# Shaping a helical minibinder against a DUF5655 domain

A tryptophan on a surface loop marks this site, with several arginines around it. The target is a DUF5655 domain-containing protein from Sphingobacteriaceae, and an 83-residue minibinder meets it with its second and third helices. The structures and binding effects are all model predictions, and experiments might show otherwise.

Target sequence: MKDRVIKNDWRTFDMPELCEVAKMNRALSKEEYQLLVCGFKPRDMDDRWFLYVQNDWVFLHRSWTGHCIFKLKLEVSSDNVILTDIHINRDSDQYRSVNLEADKDEVNSILTSLLGLIRSSFC

Starting binder: SRRRREERRRERLRLFRRLRERLLALLERAGGDDERLREFFEHFERVRRKYLRNPDAISDEEFDELMEDVELAIVYYAKELSQ

Computed backbone of the complex, before any changes:
Amino acid sequence: MKDRVIKNDWRTFDMPELCEVAKMNRALSKEEYQLLVCGFKPRDMDDRWFLYVQNDWVFLHRSWTGHCIFKLKLEVSSDNVILTDIHINRDSDQYRSVNLEADKDEVNSILTSLLGLIRSSFC
Amino acid sequence: SRRRREERRRERLRLFRRLRERLLALLERAGGDDERLREFFEHFERVRRKYLRNPDAISDEEFDELMEDVELAIVYYAKELSQ
Repeated sequence: MKDRVIKNDWRTFDMPELCEVAKMNRALSKEEYQLLVCGFKPRDMDDRWFLYVQNDWVFLHRSWTGHCIFKLKLEVSSDNVILTDIHINRDSDQYRSVNLEADKDEVNSILTSLLGLIRSSFC
Repeated sequence: SRRRREERRRERLRLFRRLRERLLALLERAGGDDERLREFFEHFERVRRKYLRNPDAISDEEFDELMEDVELAIVYYAKELSQ
């Protein structure tokens, strides 16, 4: 049985003021949402991401430094769960990408991979 | 071409060497007080040795991701140890 991951399970730093905000609009299934709120704590140094959910936000921190690279707004209704907004770290000492569309693609890839890992942890 | 692959391999080996020297300098400054820095260095060394044994064991994507992570971690630890 797996406990829910919380912010203090990892050394984290908040998203800096220097960030970019854009629309994401990724729908989540009910199952995906239930998995996501469980969070993900890196198992070893090969895992690059720490993920937790708090107050309708999803936080993605680079595991090695603890920097918040992405955060995403959850909008939860009776029938729908949507990641509506993405906030992207634009401090070049913490994250070097400057390409919004590449960042959105990267986040989608990260979320898909982490959901798979979280799902397999309940086996 | 083989010439282009050999040039890329040499460039990557030079980058590994430079980053290793910077990480060792940070470890010396930390005096063994930072467990996460030590774990990070051990991970970097594991990947570097894997590459030295077989350059094809690490994909281009894996290499680029490691290099970005290493460079940003070096920036982070250099600032942390300066305080």

Each step mutates the working design, the best binder so far. Mutated residues are always the binder's, and the partners they touch are the target's.

## Step 1: glycine in place of Tyr77

Tyr77, on helix 3, only grazes the target's tryptophan, Trp64. The glycine variant is predicted to bind worse and is dropped. Gly77 keeps no steady contact, although the binder's Arg36 now reaches Trp64. So little contact is lost that the cost may lie in glycine's tendency to loosen a helix.

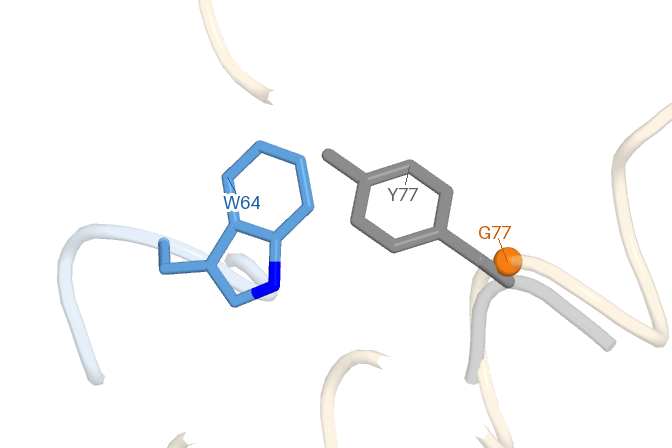
Glycine in place of Tyr77 near Trp64, with the old side chain in gray, the new residue in orange and target residues in blue. Dashes in these pictures mark polar contacts in a single prediction; the description keeps to bonds found in a majority of the models.

## Step 2: glutamine in place of Arg36, tyrosine in place of Phe40, glutamate in place of Asp69

On helix 2, Arg36 lies against Trp10 and hydrogen-bonds to the Ser63 backbone, while Phe40 rests on Trp64. On helix 3, Asp69 forms salt bridges with Arg48 and Arg62. The set is classed as affinity-reducing in the prediction. The model cannot place this variant reliably, and no single mutation can be blamed.

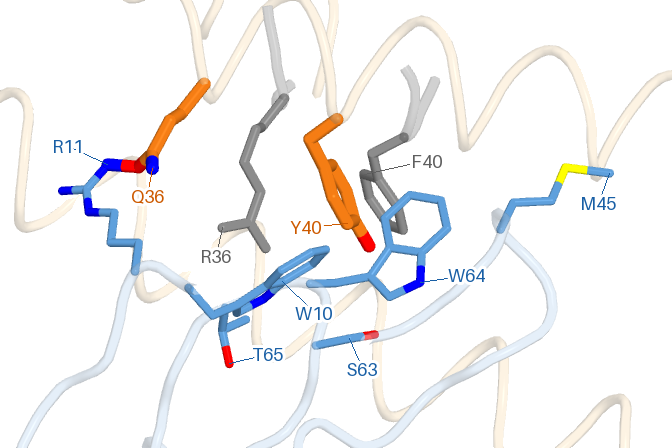
Glutamine in place of Arg36 and tyrosine in place of Phe40, with the target's Trp10, Ser63 and Trp64.

## Step 3: leucine in place of Arg36, arginine in place of Leu66, glutamate in place of Leu72

Arg36 touches Trp10 and Ser63. On helix 3, Leu66 leans on Trp64, and Leu72 on Asp93, Gln94 and Arg96. Predicted engagement is reduced relative to the working design, and the binding geometry is uncertain. Arginine at 66 may suit this already basic site poorly, but that mutation is not isolated.

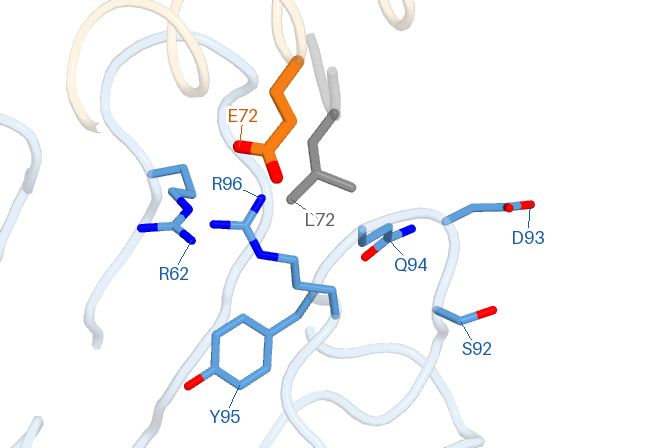
Glutamate in place of Leu72, with the target's Arg62 and loop from Ser92 to Arg96.

## Step 4: arginine in place of Glu68, arginine in place of Lys79, lysine in place of Glu80

Along helix 3, Glu68 brushes Tyr95 and Arg96, Lys79 pairs with Asp93, and Glu80 pairs with Arg11. This variant is predicted to bind far worse, with no dependable placement. Two acids become bases facing an arginine-rich surface, so repulsion is a reasonable suspicion.

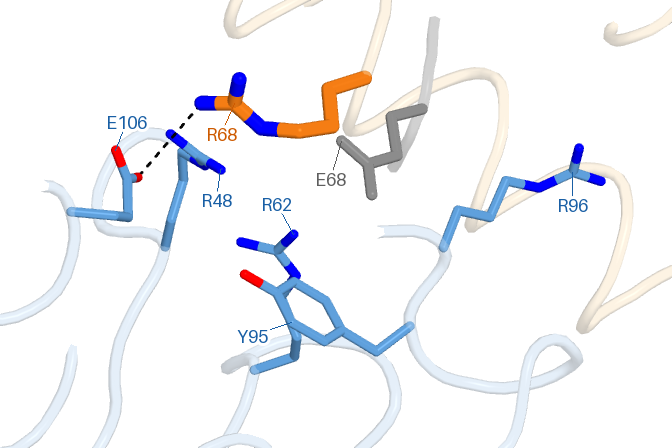
Arginine in place of Glu68, with the target's Arg48, Arg62, Tyr95 and Arg96.

## Step 5: leucine in place of Phe40, arginine in place of Glu71, leucine in place of Lys79

Phe40 covers Trp64, while helix 3 uses Glu71 to bridge to Arg96 and Lys79 to bridge to Asp93. The computed effect is strongly affinity-reducing, and the complex is poorly defined. Removing both ion pairs while putting an arginine near Arg96 could account for it.

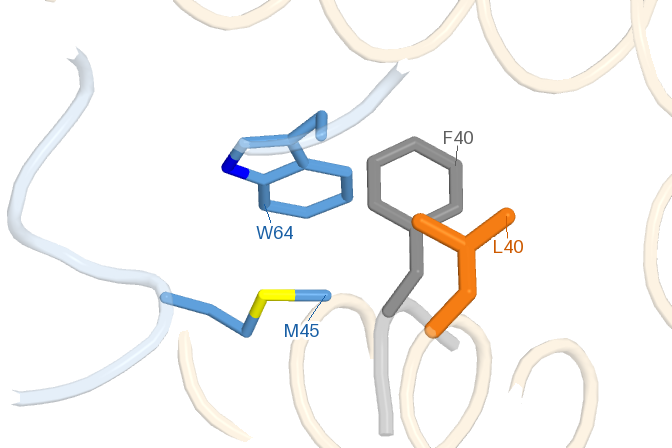
Leucine in place of Phe40, beside the target's Met45 and Trp64.

## Step 6: aspartate in place of Glu39, leucine in place of Asp69, isoleucine in place of Leu72

Glu39, on helix 2, skims Met45. Asp69 pairs with Arg48 and Arg62, and Leu72 lies along the Asp93 loop. Modelled engagement is comparable to that of the working design, which stays unchanged.

Asp39 settles against Met45, Leu69 against Arg48, Arg62 and Trp64, and Ile72 against Gln94 and Arg96. The binder's Tyr77 gains a hydrogen bond to the Trp64 backbone, while its Glu65 loses a bridge to Arg48. New packing perhaps offsets the lost ion pairs.

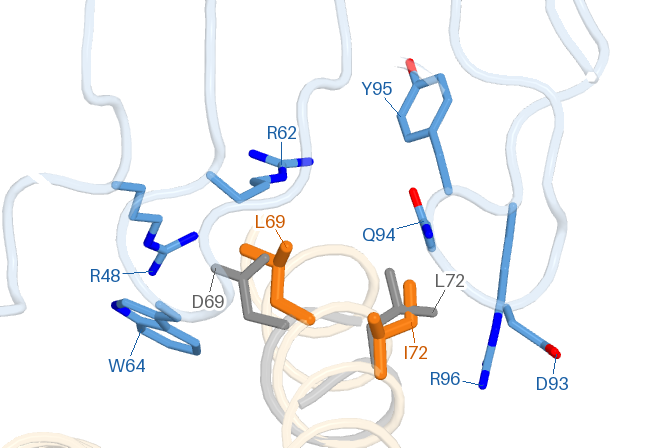
Isoleucine in place of Leu72 and leucine in place of Asp69, with the target's Arg48, Arg62, Trp64, Gln94 and Arg96.

## Step 7: isoleucine in place of Glu68

Glu68 has only glancing contact with Tyr95 and Arg96. The isoleucine variant is predicted to bind far worse and cannot be docked with confidence. The old contacts do not explain so large a loss. The negative charge may matter at longer range, or the β-branched side chain may disturb the helix.

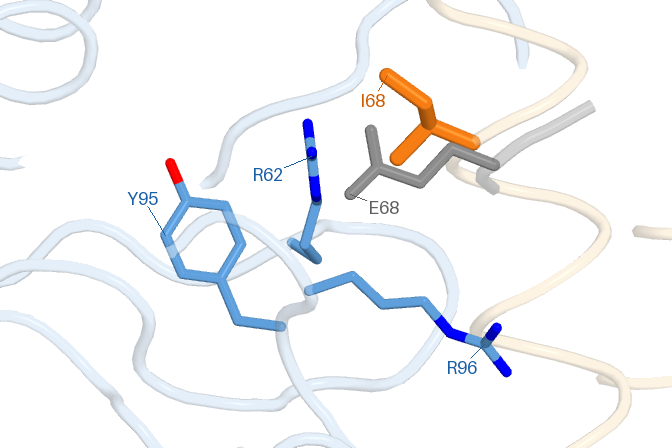
Isoleucine in place of Glu68, with the target's Arg62, Tyr95 and Arg96.

## Step 8: glutamine in place of Asp69, isoleucine in place of Glu71, tyrosine in place of Lys79

All three original residues make salt bridges: Asp69 to Arg48 and Arg62, Glu71 to Arg96, and Lys79 to Asp93. The prediction classes the set as strongly affinity-reducing, with no reliable geometry. Neutralizing all three probably removes too much of the charge pairing along helix 3.

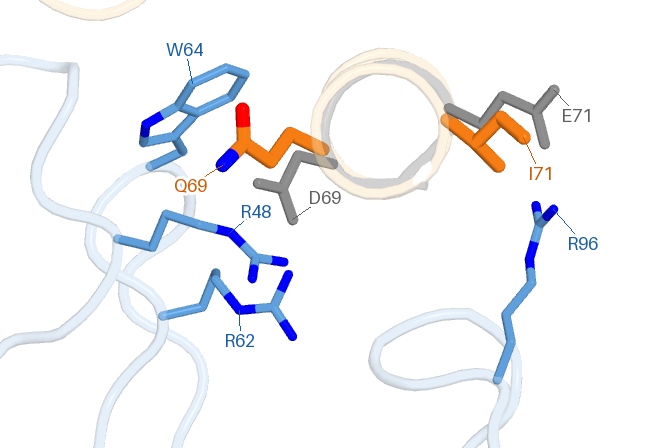
Glutamine in place of Asp69 and isoleucine in place of Glu71, laid onto the earlier pose beside the target's Arg48, Arg62 and Arg96.

## Step 9: aspartate in place of Glu71, lysine in place of Tyr76, alanine in place of Glu80

Glu71 pairs with Arg96 and Glu80 with Arg11. Between them on helix 3, Tyr76 nestles against Phe13, Thr65 and His67. Predicted engagement falls sharply, and the binder's position is unresolved. Lysine is a poor substitute for a packed ring, though the other mutations may contribute.

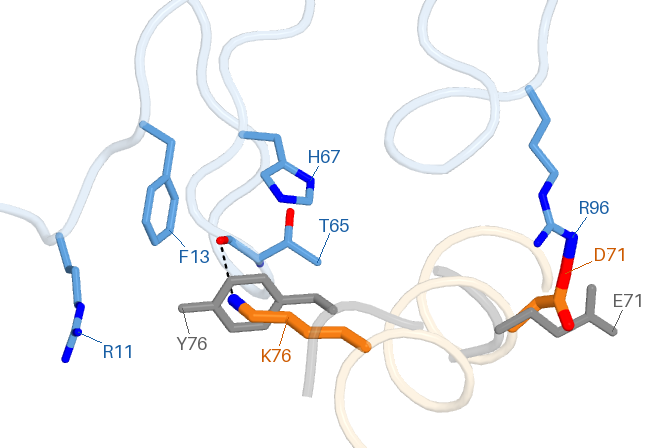
Lysine in place of Tyr76 and aspartate in place of Glu71, with the target's Phe13, Thr65, His67 and Arg96.

## Step 10: valine in place of Leu72, alanine in place of Val75, alanine in place of Glu80

Leu72 and its helix 3 neighbor Val75 both touch Asp93, and Glu80 bridges to Arg11. The variant is expected to bind worse. Val72 retains Gln94 and Arg96, but neither alanine holds a contact, and the binder's Lys79 loses its bridge to Asp93. The shorter side chains seem to leave this end of the helix loosely attached.

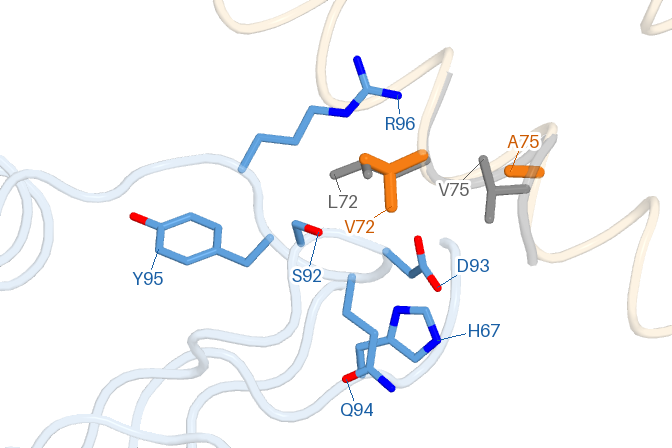
Valine in place of Leu72 and alanine in place of Val75, with the target's Asp93, Gln94 and Arg96.

## Step 11: glutamate in place of Leu72

Leu72 presents a nonpolar side chain to the polar Asp93, Gln94 and Arg96. The mutation is classed as affinity-enhancing in the prediction, and the variant becomes the working design.

Glu72 stays against Gln94 and forms a salt bridge with Arg62. The binder's Asp69 gives up that arginine, while its Glu68 now bridges to both Arg48 and Arg62. The acids appear to share the two arginines more effectively. This same mutation was part of step 3, where its companions evidently masked the benefit.

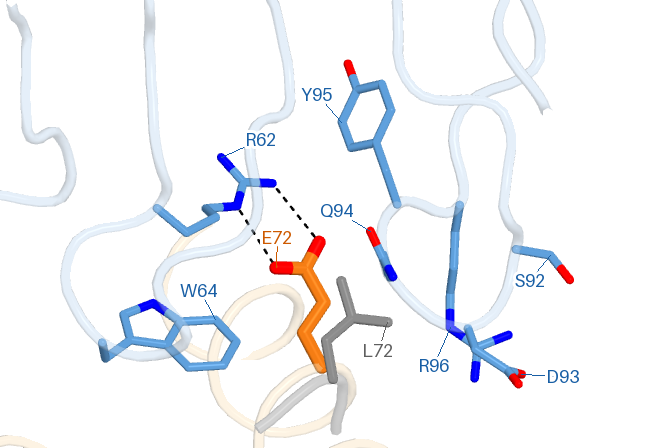
Glutamate in place of Leu72, with the target's Arg62, Trp64 and Gln94.

## Step 12: leucine in place of Phe40, glutamine in place of Glu68, lysine in place of Glu72

Phe40 rests on Trp64, Glu68 pairs with Arg48 and Arg62, and Glu72 with Arg62. Computed engagement is greatly reduced, and no trustworthy complex emerges. Arg62 loses both acidic partners and is offered a lysine, which is the likeliest trouble.

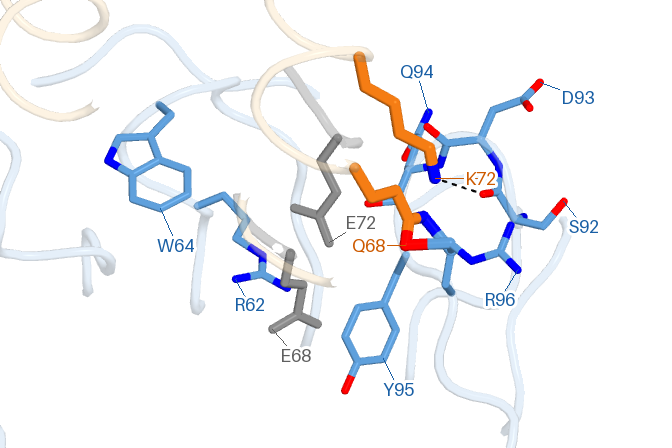
Lysine in place of Glu72 and glutamine in place of Glu68, with the target's Arg62 and Gln94.

## Step 13: glutamate in place of Arg36, histidine in place of Glu71, isoleucine in place of Val75

Arg36 now lies against Trp64 and the like-charged Arg11, still hydrogen-bonded to the Ser63 backbone. Glu71 only skims Arg96 at this stage, and Val75 touches Asp93. The variant is predicted to bind far better, and all three mutations are carried forward.

Glu36 forms a salt bridge with Arg11, while His71 and Ile75 keep much the same contacts as their predecessors. The binder's His43 loses its hydrogen bond to Asp46, and its Asp69 leaves Trp64. Turning repulsion into attraction at Arg11 is a plausible explanation, although no variant isolates it.

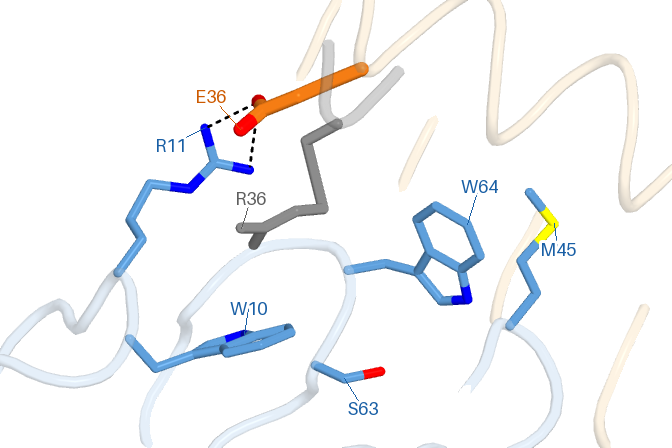
Glutamate in place of Arg36, with the target's Arg11, Ser63 and Trp64.

## Step 14: glutamine in place of Glu68, leucine in place of Glu72, glutamine in place of Tyr77

Glu68 holds Arg48 and Arg62, Glu72 holds Arg62, and Tyr77 lightly touches Arg11 and Trp64. The predicted effect is strongly affinity-reducing, with the placement left uncertain. As in step 12, both of Arg62's partners disappear, and here the loss comes without any added positive charge.

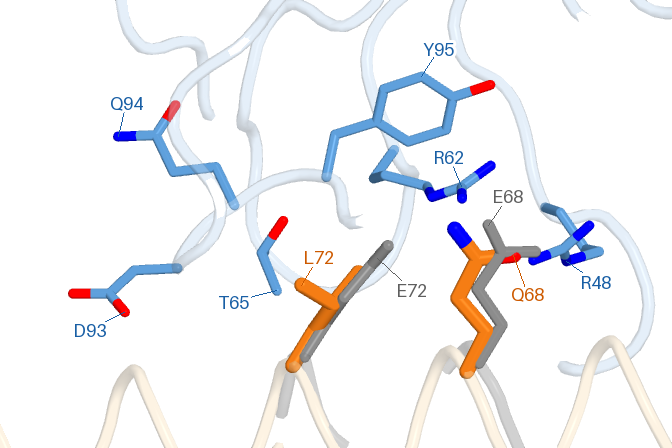
Leucine in place of Glu72 and glutamine in place of Glu68, laid onto the earlier pose beside the target's Arg48 and Arg62.

## Step 15: arginine in place of Tyr76

Tyr76 fits among Arg11, Phe13, Thr65 and His67, and hydrogen-bonds to Arg11. Modelled engagement drops far below that of the working design. Arg76 still reaches Phe13, Thr65 and His67 and even hydrogen-bonds to the Thr65 backbone, but its charge sits close to Arg11. Repulsion and the missing ring probably outweigh the new bond, consistent with the lysine variant of step 9.

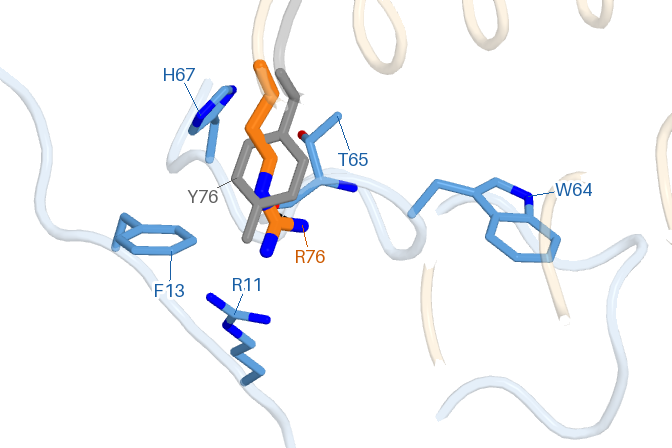
Arginine in place of Tyr76, with the target's Arg11, Phe13, Thr65 and His67.

## Step 16: isoleucine in place of His43, tryptophan in place of Glu65, threonine in place of Ala73

His43, on helix 2, lies against Met45, Asp46 and Trp64. On helix 3, Glu65 leans on Arg48 and Ala73 grazes the target's Thr65. The variant is predicted to bind far worse, without a credible docking arrangement. A bulky ring replacing an acid beside Arg48 is one possible cause among three.

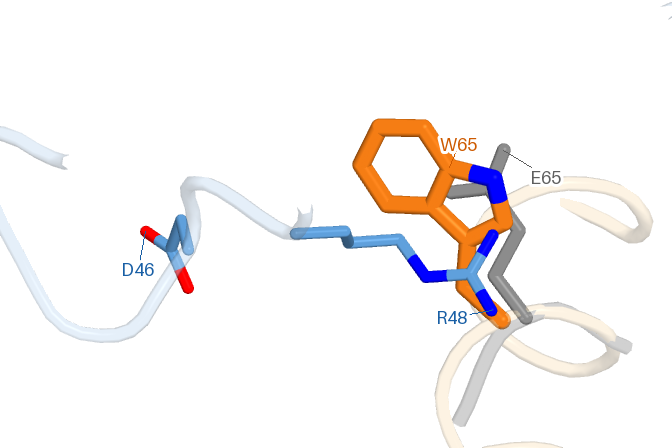
Tryptophan in place of Glu65, laid onto the earlier pose beside the target's Asp46 and Arg48.

## Step 17: tyrosine in place of Glu68, glutamate in place of Asp69, aspartate in place of Ile75

Glu68 bridges to Arg48 and Arg62, Asp69 to Arg48, and Ile75 rests on Asp93. The model classes the set as strongly affinity-reducing and cannot settle on a pose. Position 68 again loses its charge, and an aspartate at 75 would probably repel Asp93.

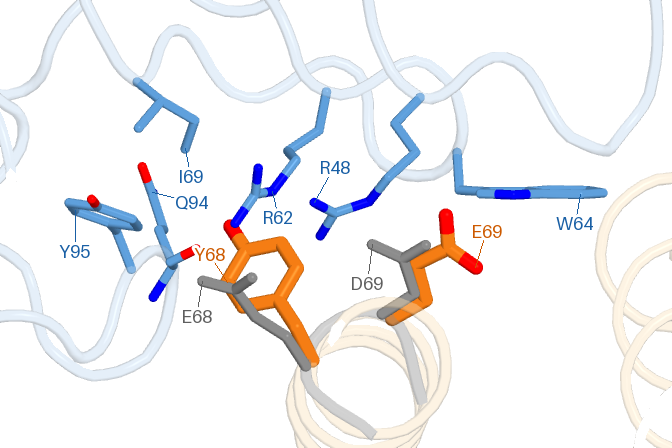
Tyrosine in place of Glu68 and glutamate in place of Asp69, laid onto the earlier pose beside the target's Arg48, Arg62 and Trp64.

## Step 18: glutamine in place of His71, tyrosine in place of Glu72, histidine in place of Lys79

His71 brushes Arg96, Glu72 pairs with Arg62, and Lys79 pairs with Asp93. Predicted engagement is much reduced. Gln71 still only skims Arg96, and His79 makes no lasting contact. Tyr72 spreads over Arg62 and the loop from Asp93 to Arg96, hydrogen-bonding to the Arg96 backbone, while the binder's Asp69 regains Arg62. The broader contact apparently fails to repay the lost ion pairs.

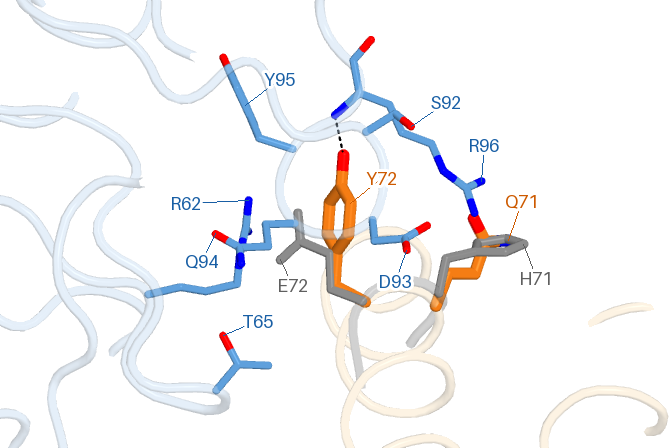
Tyrosine in place of Glu72 and glutamine in place of His71, with the target's Arg62 and loop from Ser92 to Arg96.

## Step 19: valine in place of Phe40, lysine in place of Glu61, aspartate in place of Glu65

Phe40 rests on Trp64 and Glu65 on Arg48, while Glu61, on helix 3, has no regular partner. The variant is predicted to bind better and becomes the working design.

Val40 keeps contact with Trp64, Asp65 forms a salt bridge with Arg48, and Lys61 just reaches Glu106. The binder's Asp69 and Val70 close on Trp64. Its His43 trades packing against Asp46 for a hydrogen bond, and its Glu39 leaves Met45. The smaller valine may let helix 3 approach the tryptophan, but the credit cannot be divided.

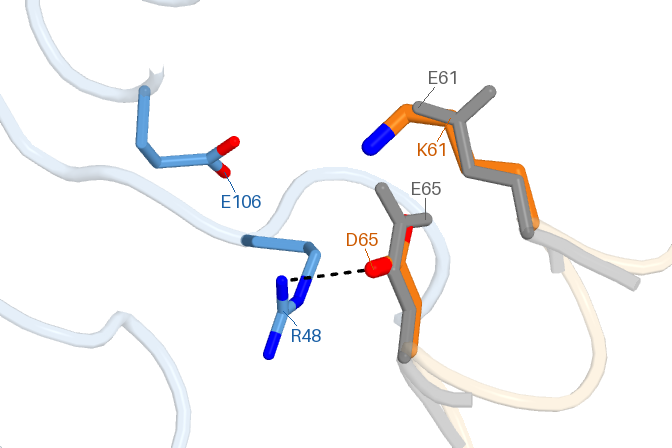
Aspartate in place of Glu65 and lysine in place of Glu61, with the target's Arg48 and Glu106.

## The resulting design

The best design combines the mutations of steps 11, 13 and 19. It is predicted to bind far better than the start, with a confidently modelled interface.

Final binder: SRRRREERRRERLRLFRRLRERLLALLERAGGDDEELREVFEHFERVRRKYLRNPDAISDKEFDDLMEDVHEAIIYYAKELSQ

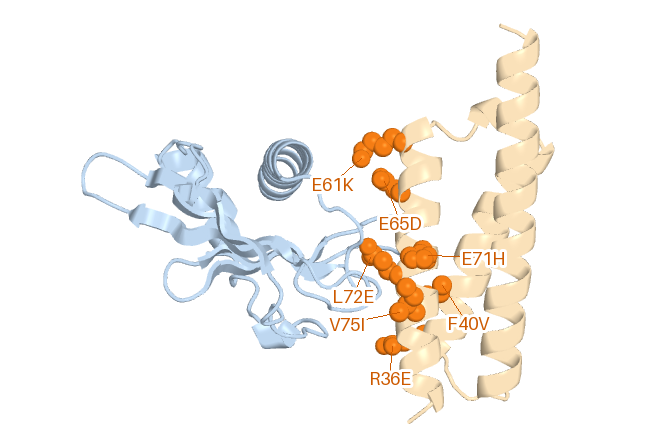
The final complex, with the target in pale blue, the binder in pale orange and side chains that differ from the start as orange spheres.

## What this target wants

The predictions favor an acidic stripe along helix 3, with the binder's Asp65, Glu68, Asp69 and Glu72 facing the target's Arg48 and Arg62. Glutamate at 72 has direct support from a single mutation, and every variant that replaces Glu68 is predicted to lose heavily. Asp69 seems more negotiable, since leucine is tolerated there in one combination.

The target's Trp64 is covered by the binder's Val40, His43, Asp69 and Val70, so position 40 need not be aromatic. Near the target's Arg11, the models favor an acid at binder position 36 and tyrosine at 76, its ring against Phe13, Thr65 and His67. The target's Asp93 is best met by a branched nonpolar residue at 75 and lysine at 79.

The predictions argue against positive charge beside the target's arginines, glycine at binder position 77, and giving up ion pairs at 72 and 79 for broader contact. Most mutations are tested in groups, so the overall charge pattern is better supported than most individual choices.